Biochemist: The target is the ribosomal processing cysteine protease Prp from Bacillota: MTKVEFFQDKKSNILGYIIDGHTGYDEYGKDIVCAAVSVLAQTGVISLQRNLKLENLTCVIKDGYIQVELPKKINDDDFKNAQIVLKTVLVGIESIMESYSGYITLKYREV

The starting antibody Fv, with heavy (HC) and light (LC) chains each numbered sequentially, is: VH: QVQLVQSGAEVKKPGSSVKVSCKASGGFFRFSIISWVRQAPGQGLEWMGGIILVLRKPNYAQKFQGRVTITADESTSTAYMELSSLRSEDTAVYYCARLFIFPRRYSFWGQGTLVTVSS VL: DIQMTQSPSSLSASVGDRVTITCRASQSVGSSLNWYQQKPGKAPKLLIYAASKLASGVPSRFSGSGSGTDFTLTISSLQPEDFATYYCQQTYGTPHTFGQGTKVEIK

In silico complex, binder last:
């Protein structure tokens, strides 16, 4: 089971995400789902870091784990562009879930 | 499918450097981690370092810190490992290996590159 | 660094025997533990990942168990082609350390 969590502010803007395929000892998610989620989440990192050139982006990549968070100090234009990227990742996760709903848990957390 | 092809064997003098290449084919190179593992004759496997290509961030084992440099060229799907200040103890077969993040496993290995350090 | 200790260092067994190899980590690695088979002159081959998951194309006589610090590779019925050296490796933290290896010889 792959656990996906998006962080939101009070206005429902997306501030980041965590993807954790390492929830418990009995099983990782299905290999095809894990690969799809991994590529999608990493594409989010590339877009924020290289295309938008966001400085001080928090990126943590461990075994079965990806965490991405926007910097707290970010200008309005970069924030708007980042919303497009982060919502694209979310759309991708939702699309995978249409065919593989039993393999992904999607949650939101207000921060 | 994914294949890793390494550069050929090298003979080096003590104090010199070696740069081994690892060309990947048939895959999503930029979304992987490339690690380098060596094996001295008759010895076990020793992890040297790796590079997380999404972050362009190398990590090195402390034993090799300051002597090893791991880089990658995404346009050619090639990773490199350079080991400097070579000693006879660095005589080994050097492997590259590719792994995914979910779950992290070394599913694909290069054929190995023998580096011999002798005068 | 996380130290990985394998036991035994070597063993001899007959075809058909059940073989057990253990691996102990110096601190918890969760389930981030892999097993490899290596034959002379060849690159290592992944057998088990995530402590217990069988890699593609690996015979079902191979199995892995354990979590945290103590892990086991089992070959339920040893075959002539299983003569090799076996390594555990943790991927929980860098460096991704290997055990020292277990050489399996067939009597």
């Amino acid at each position: 089971m792959t656990k996906v969590e998006f962080f939101q502010d009070k206005k429902s803007n997306i501030l980041g995400y965590i993807i954790d395929g390492h929830t418990g000892y009995d099983e990782y998610g299905k290999d095809i789902v894990c690969a799809a989620v991994s590529v999608l989440a990493q594409t989010g990192v590339i877009s924020l870091q290289r295309n938008l050139k966001l400085e001080n982006l928090t990126c943590v990549i461990k075994d079965g784990y990806i965490q991405v968070e926007l910097p707290k100090k970010i200008n309005d234009d970069d924030f708007k562009n980042a919303q497009i990227v982060l919502k694209t990742v979310l759309v991708g996760i939702e699309s995978i879930m249409e065919s593989y709903s039993g393999y992904i848990t999607l949650k939101y957390r207000e921060v | 499918q994914v294949q890793l092809v390494q550069s050929g064997a090298e003979v080096k003098k003590p104090g010199s450097s070696v740069k081994v290449s690892c060309k990947a084919s048939g895959g999503f190179f930029r979304f992987s981690i490339i690690s380098w593992v060596r094996q001295a004759p008759g010895q076990g496997l020793e992890w040297m370092g790796g590079i997380i290509l999404v972050l362009r961030k190398p990590n090195y084992a402390q034993k090799f810190q300051g002597r090893v440099t791991i880089t990658a060229d995404e346009s050619t799907s090639t990773a490199y490992m350079e080991l400097s200040s070579l000693r006879s103890e660095d005589t080994a077969v050097y492997y590259c290996a590719r792994l995914f993040i979910f779950p992290r496993r070394y599913s694909f290995w290069g054929q190995g590159t023998l580096v011999t350090v002798s005068s | 660094d996380i130290q990985m200790t394998q036991s035994p260092s070597s063993l001899s067994a007959s075809v058909g025997d059940r073989v057990t190899i253990t691996c102990r980590a110096s601190q918890s690695v969760g389930s981030s533990l892999n097993w490899y088979q290596q034959k002379p002159g060849k690159a290592p081959k992944l057998l088990i990942y995530a402590a217990s998951k069988l890699a593609s194309g690996v015979p079902s006589r191979f199995s892995g168990s354990g979590s945290g610090t103590d892990f086991t590779l089992t070959i339920s019925s040893l075959q002539p082609e299983d003569f090799a050296t076996y390594y555990c490796q943790q991927t929980y933290g860098t460096p991704h350390t290997f055990g020292q290896g277990t050489k399996v010889e067939i009597k």

Structural biologist: Every structure and binding outcome here is a computational prediction, not a measurement.

Biochemist: Suppose the first trial swaps in HC P103L. Is that an upgrade for binding?

Structural biologist: Yes, a predicted upgrade. The CDR-H3 proline has no steady contact, whereas leucine rests against target D31, C34 and A35, probably filling unused space. LC T91 loses its hydrogen bond to target D63, but this design becomes the template.

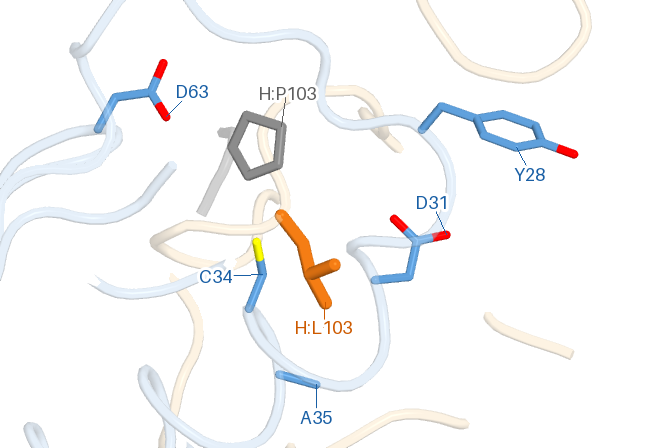
HC P103L near target D31, C34 and A35, with the old side chain gray, the new one orange and target residues blue. Each close-up shows one of several predicted models, with close polar atoms joined by dashes; the text follows the consensus of the predictions, so the two can differ.

Biochemist: Rate HC F31G/L103P: helps, hurts, or neutral?

Structural biologist: It hurts badly in the prediction, with no reliable binding arrangement. Glycine removes the CDR-H1 ring covering target V39, Q42 and I46, while proline undoes the previous gain. Both losses plausibly contribute.

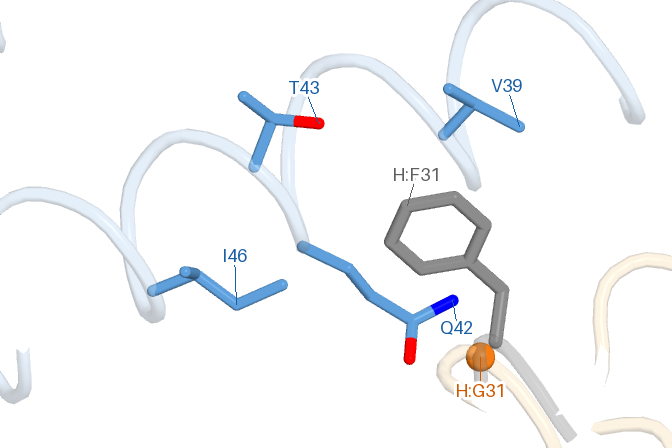
HC F31G, overlaid on the template's pose, near target V39, Q42 and I46.

Biochemist: How does HC I101Y/LC Y49W affect the thermodynamic favourability of binding?

Structural biologist: Computed favourability drops sharply. HC I101 nestles against target Q42, I61 and I66, where tyrosine may be too bulky; framework LC Y49 has no steady contact. The variant cannot be placed confidently, so the cause is uncertain.

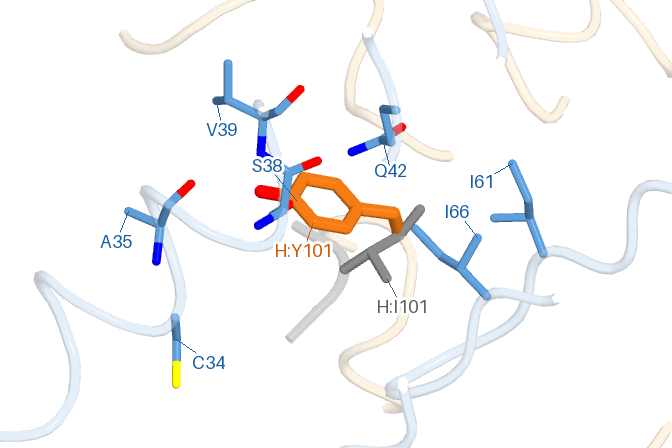
HC I101Y, overlaid on the template's pose, near target Q42, I61 and I66.

Biochemist: Would HC L103P/R104P be an upgrade?

Structural biologist: No, a large predicted downgrade. HC P103 touches target Y28 instead of leucine's patch. HC P104 still meets target D63, but loses arginine's salt bridge there and its hydrogen bond to target H22. HC I101 also loses contacts, suggesting that adjacent prolines distort the loop.

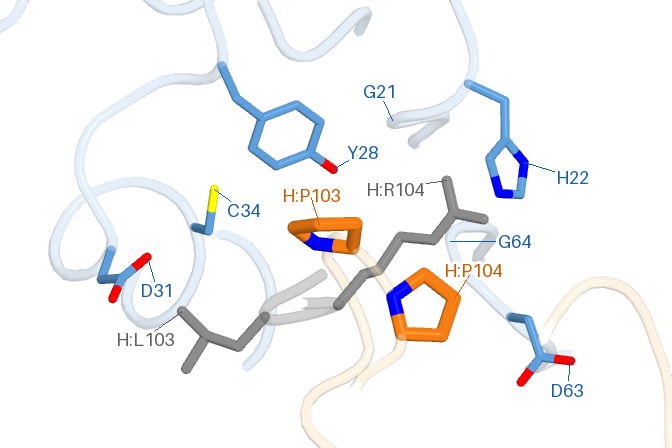
HC L103P/R104P near target H22, Y28, D31 and D63.

Biochemist: How do you rate HC R104H?

Structural biologist: About neutral in the model, so the template stays. Histidine replaces the salt bridge to target D63 with a hydrogen bond, while other contacts come and go. A polar partner may be enough for this aspartate.

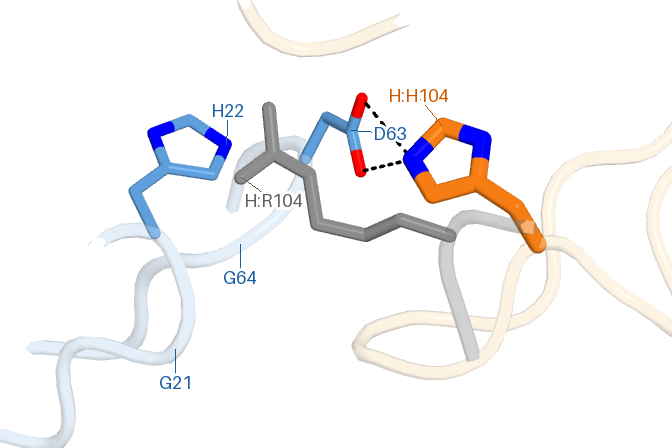
HC R104H near target H22, D63 and G64.

Biochemist: What happens to favourability with HC L99R?

Structural biologist: It falls steeply in the prediction, leaving no dependable pose. This CDR-H3 leucine only grazes target D63. Arginine offers a complementary charge, but may be too long or too costly to bury here.

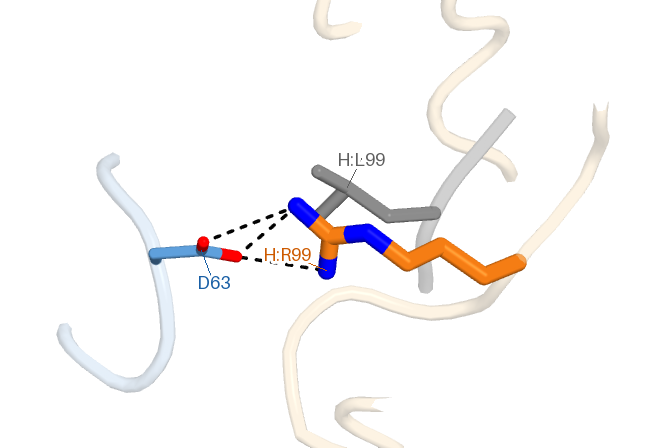
HC L99R near target D63.

Biochemist: Suppose someone tries HC F31N/L55F. An upgrade?

Structural biologist: No, a major predicted downgrade, without a trustworthy pose. Asparagine removes the ring over target V39 and I46, and phenylalanine may crowd the spot where the CDR-H2 leucine meets target C59 and I61. Either could be responsible.

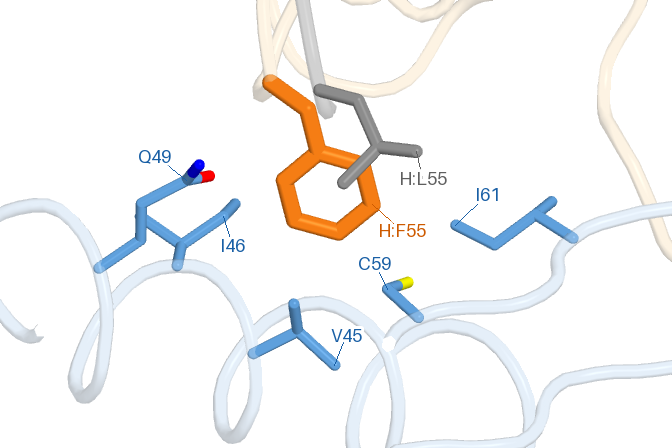
HC L55F near target V45, C59 and I61.

Biochemist: Does HC F31L/F102L help, hurt, or neither?

Structural biologist: It is predicted to hurt. HC L31 keeps target V39 and Q42 but loses I46 and the backbone hydrogen bond to Q42. In CDR-H3, HC L102 keeps target I19, V37, S38 and G64 but loses G21, C34, Y65 and I66. Leucines are hydrophobic too, but apparently cover too little surface.

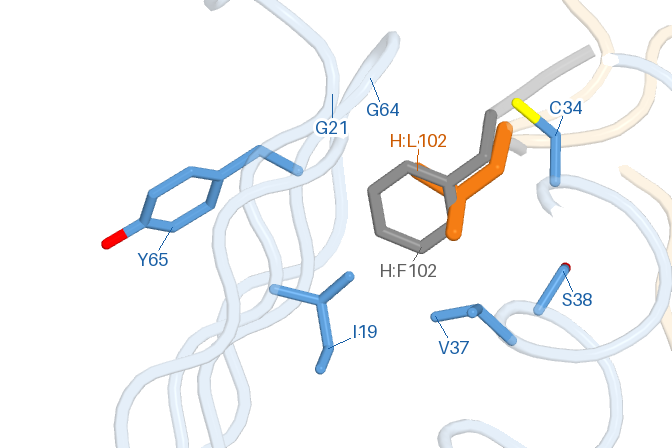
HC F102L near target I19, G21, C34 and Y65.

Biochemist: How does favourability respond to HC R30T/V54A?

Structural biologist: It goes up in the model. Threonine in CDR-H1 barely reaches the target but removes a positive charge near target R50, probably easing repulsion. Alanine in CDR-H2 gives up target V45 and I61 while keeping Q42, I46 and the backbone hydrogen bond to R50. Neither change is tested alone, and both enter the template.

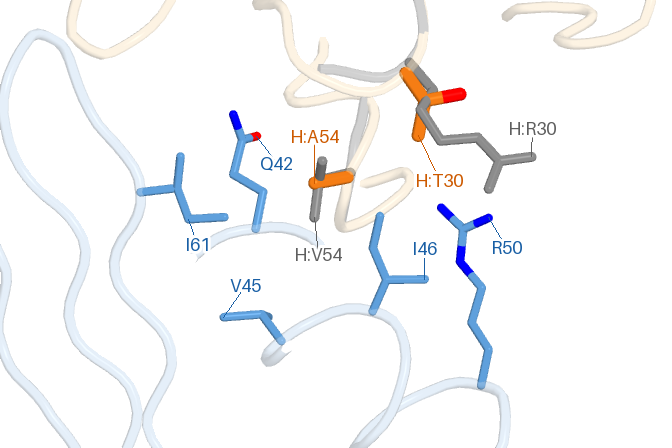
HC R30T/V54A near target Q42, I46 and R50.

Biochemist: Would swapping in HC R56V be an upgrade?

Structural biologist: No, a predicted downgrade. This CDR-H2 arginine also puts a like charge near target R50, but lies against that residue, whereas valine hardly touches it. HC L103 also loses target C34 and A35. The lost packing may outweigh any electrostatic relief.

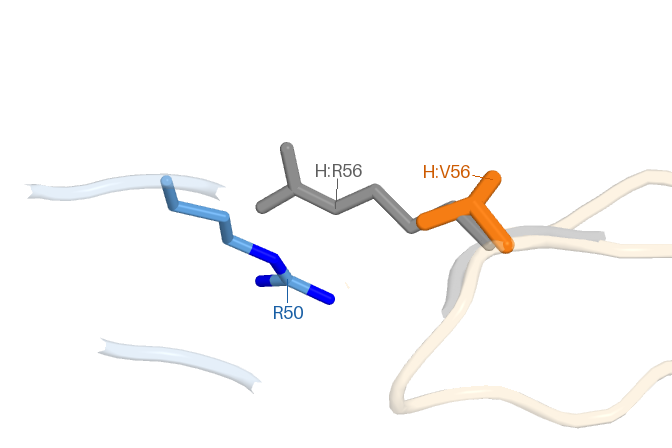
HC R56V near target R50.

Biochemist: Rate HC R104Q/LC N34Q.

Structural biologist: It helps predicted binding. HC Q104 trades the salt bridge to target D63 for a hydrogen bond, and LC Q34, in CDR-L1, brushes the same residue. LC T91 regains its hydrogen bond there, and LC Y92 adds a backbone hydrogen bond to target K62. This wider polar network may explain the pair's gain, and both join the template.

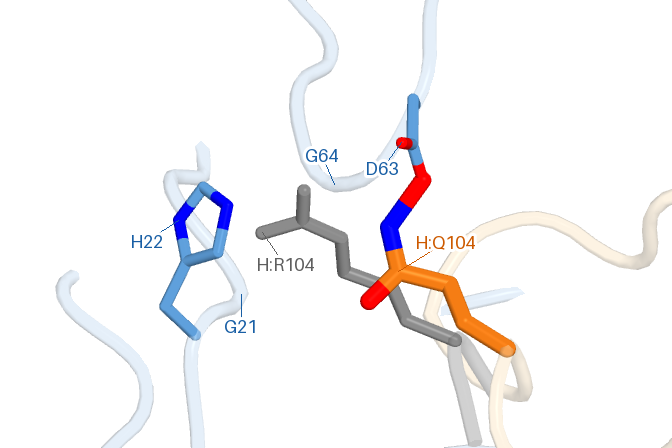
HC R104Q near target H22, D63 and G64.

Biochemist: How is favourability affected by HC F102Q?

Structural biologist: It is computed to go down. Glutamine makes backbone-mediated hydrogen bonds with target D63, G64 and Y65, but abandons the ring's contacts with target I19, G21, C34 and V37. Polar bonds seem a poor substitute for filling this pocket.

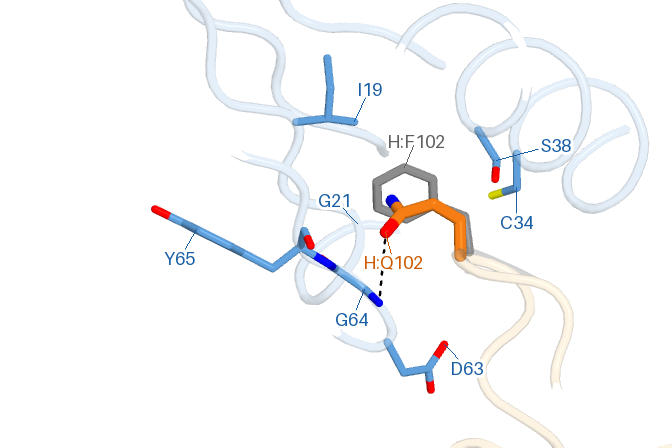
HC F102Q near target I19, C34, G64 and Y65.

Biochemist: Suppose the change is HC L55N/LC Y92L. Is that an upgrade?

Structural biologist: No, a severe predicted downgrade, and no convincing pose emerges. Asparagine probably suits the nonpolar target C59 and I61 poorly. LC Y92, in CDR-L3, makes a backbone hydrogen bond with target K62, which leucine could in principle keep, but the two effects cannot be separated.

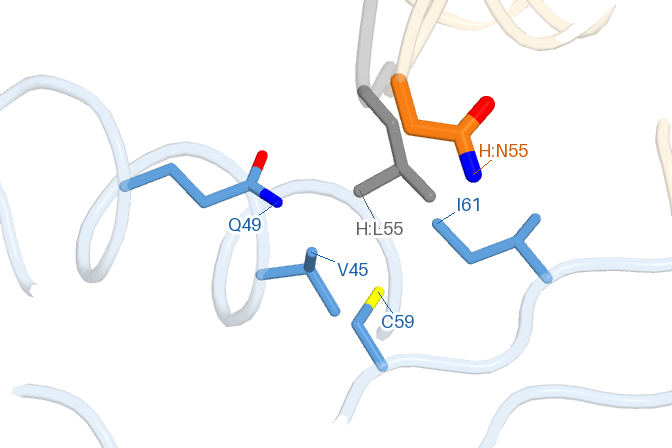
HC L55N near target C59 and I61.

Biochemist: HC R105Y/Y106N: helps, hurts, or neutral?

Structural biologist: Hurts, by prediction. These CDR-H3 residues hold target D31 with a salt bridge and a hydrogen bond. The new HC Y105 touches and hydrogen-bonds to that aspartate, but HC N106 makes no lasting contact. One neutral partner seems to offer less than the original pair.

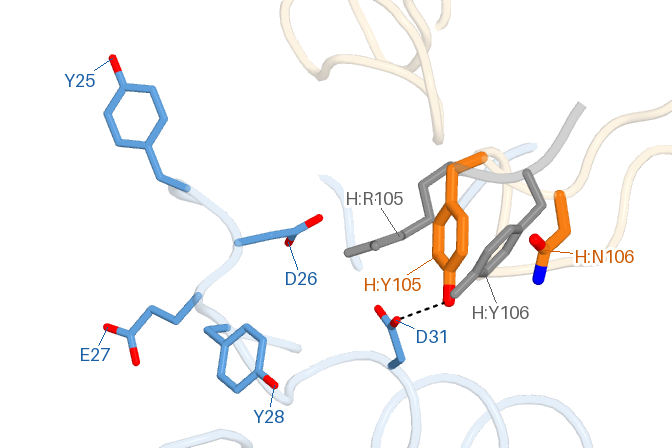
HC R105Y/Y106N near target Y28 and D31.

Biochemist: What does HC R56H/F102L do to favourability?

Structural biologist: Predicted favourability goes far down. Histidine scarcely reaches target R50, and leucine loses target G21, C34 and Y65. Hydrogen bonds from HC Q104 and Y106 vanish too. The design probably suffers from loosening at two sites at once.

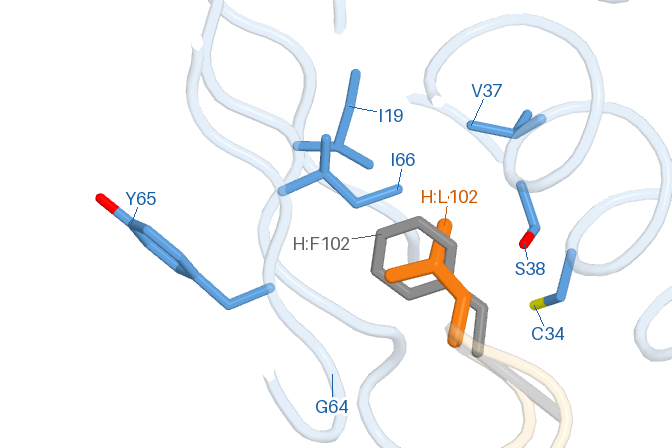
HC F102L near target I19, C34, Y65 and I66.

Biochemist: Would HC F31N/Q104N be an upgrade?

Structural biologist: No, a large downgrade in the model, which finds no reliable placement. The ring over target V39 and I46 is gone again, and the shorter HC N104 may struggle to reach target D63, though neither explanation is isolated.

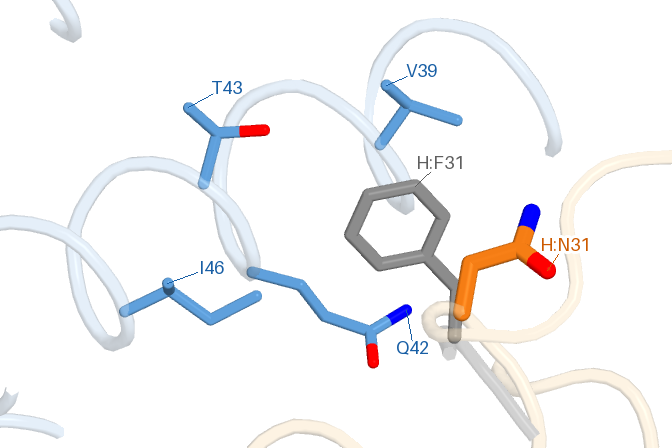
HC F31N near target V39, Q42 and I46.

Biochemist: Which design comes out best overall?

Structural biologist: The one carrying HC R30T/V54A/P103L/R104Q and LC N34Q. It has a confidently modelled interface and is predicted to bind far better than the start: VH: QVQLVQSGAEVKKPGSSVKVSCKASGGFFTFSIISWVRQAPGQGLEWMGGIILALRKPNYAQKFQGRVTITADESTSTAYMELSSLRSEDTAVYYCARLFIFLQRYSFWGQGTLVTVSS VL: DIQMTQSPSSLSASVGDRVTITCRASQSVGSSLQWYQQKPGKAPKLLIYAASKLASGVPSRFSGSGSGTDFTLTISSLQPEDFATYYCQQTYGTPHTFGQGTKVEIK

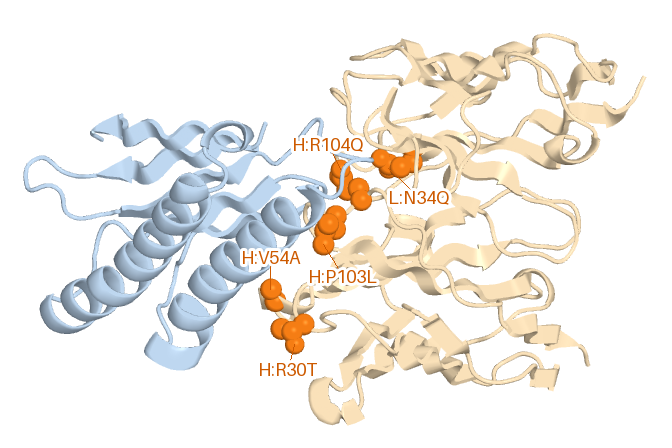
The final complex, with the target pale blue, the binder pale orange and side chains that differ from the start as orange spheres.

Biochemist: So what does this target want from a binder?

Structural biologist: The predictions favour two aromatic anchors: HC F102 in the pocket around target I19, C34 and Y65, and HC F31 over target V39, Q42 and I46. Around them they favour aliphatic side chains, most clearly HC L103 beside target C34 and A35. HC L55 and I101 against target I61 also look important, though that evidence comes from paired changes.

For the charged residues, the favoured design gives target D63 neutral hydrogen-bond partners in HC Q104 and LC T91, and holds target D31 with HC R105 and Y106. Near target R50, it has the small HC T30 and A54, while keeping HC R56's packing and HC E74's salt bridge.

The predictions argue against shrinking the anchors or making them polar, putting prolines at HC 103 and 104, and choosing by charge alone, as both HC L99R and HC R56V illustrate.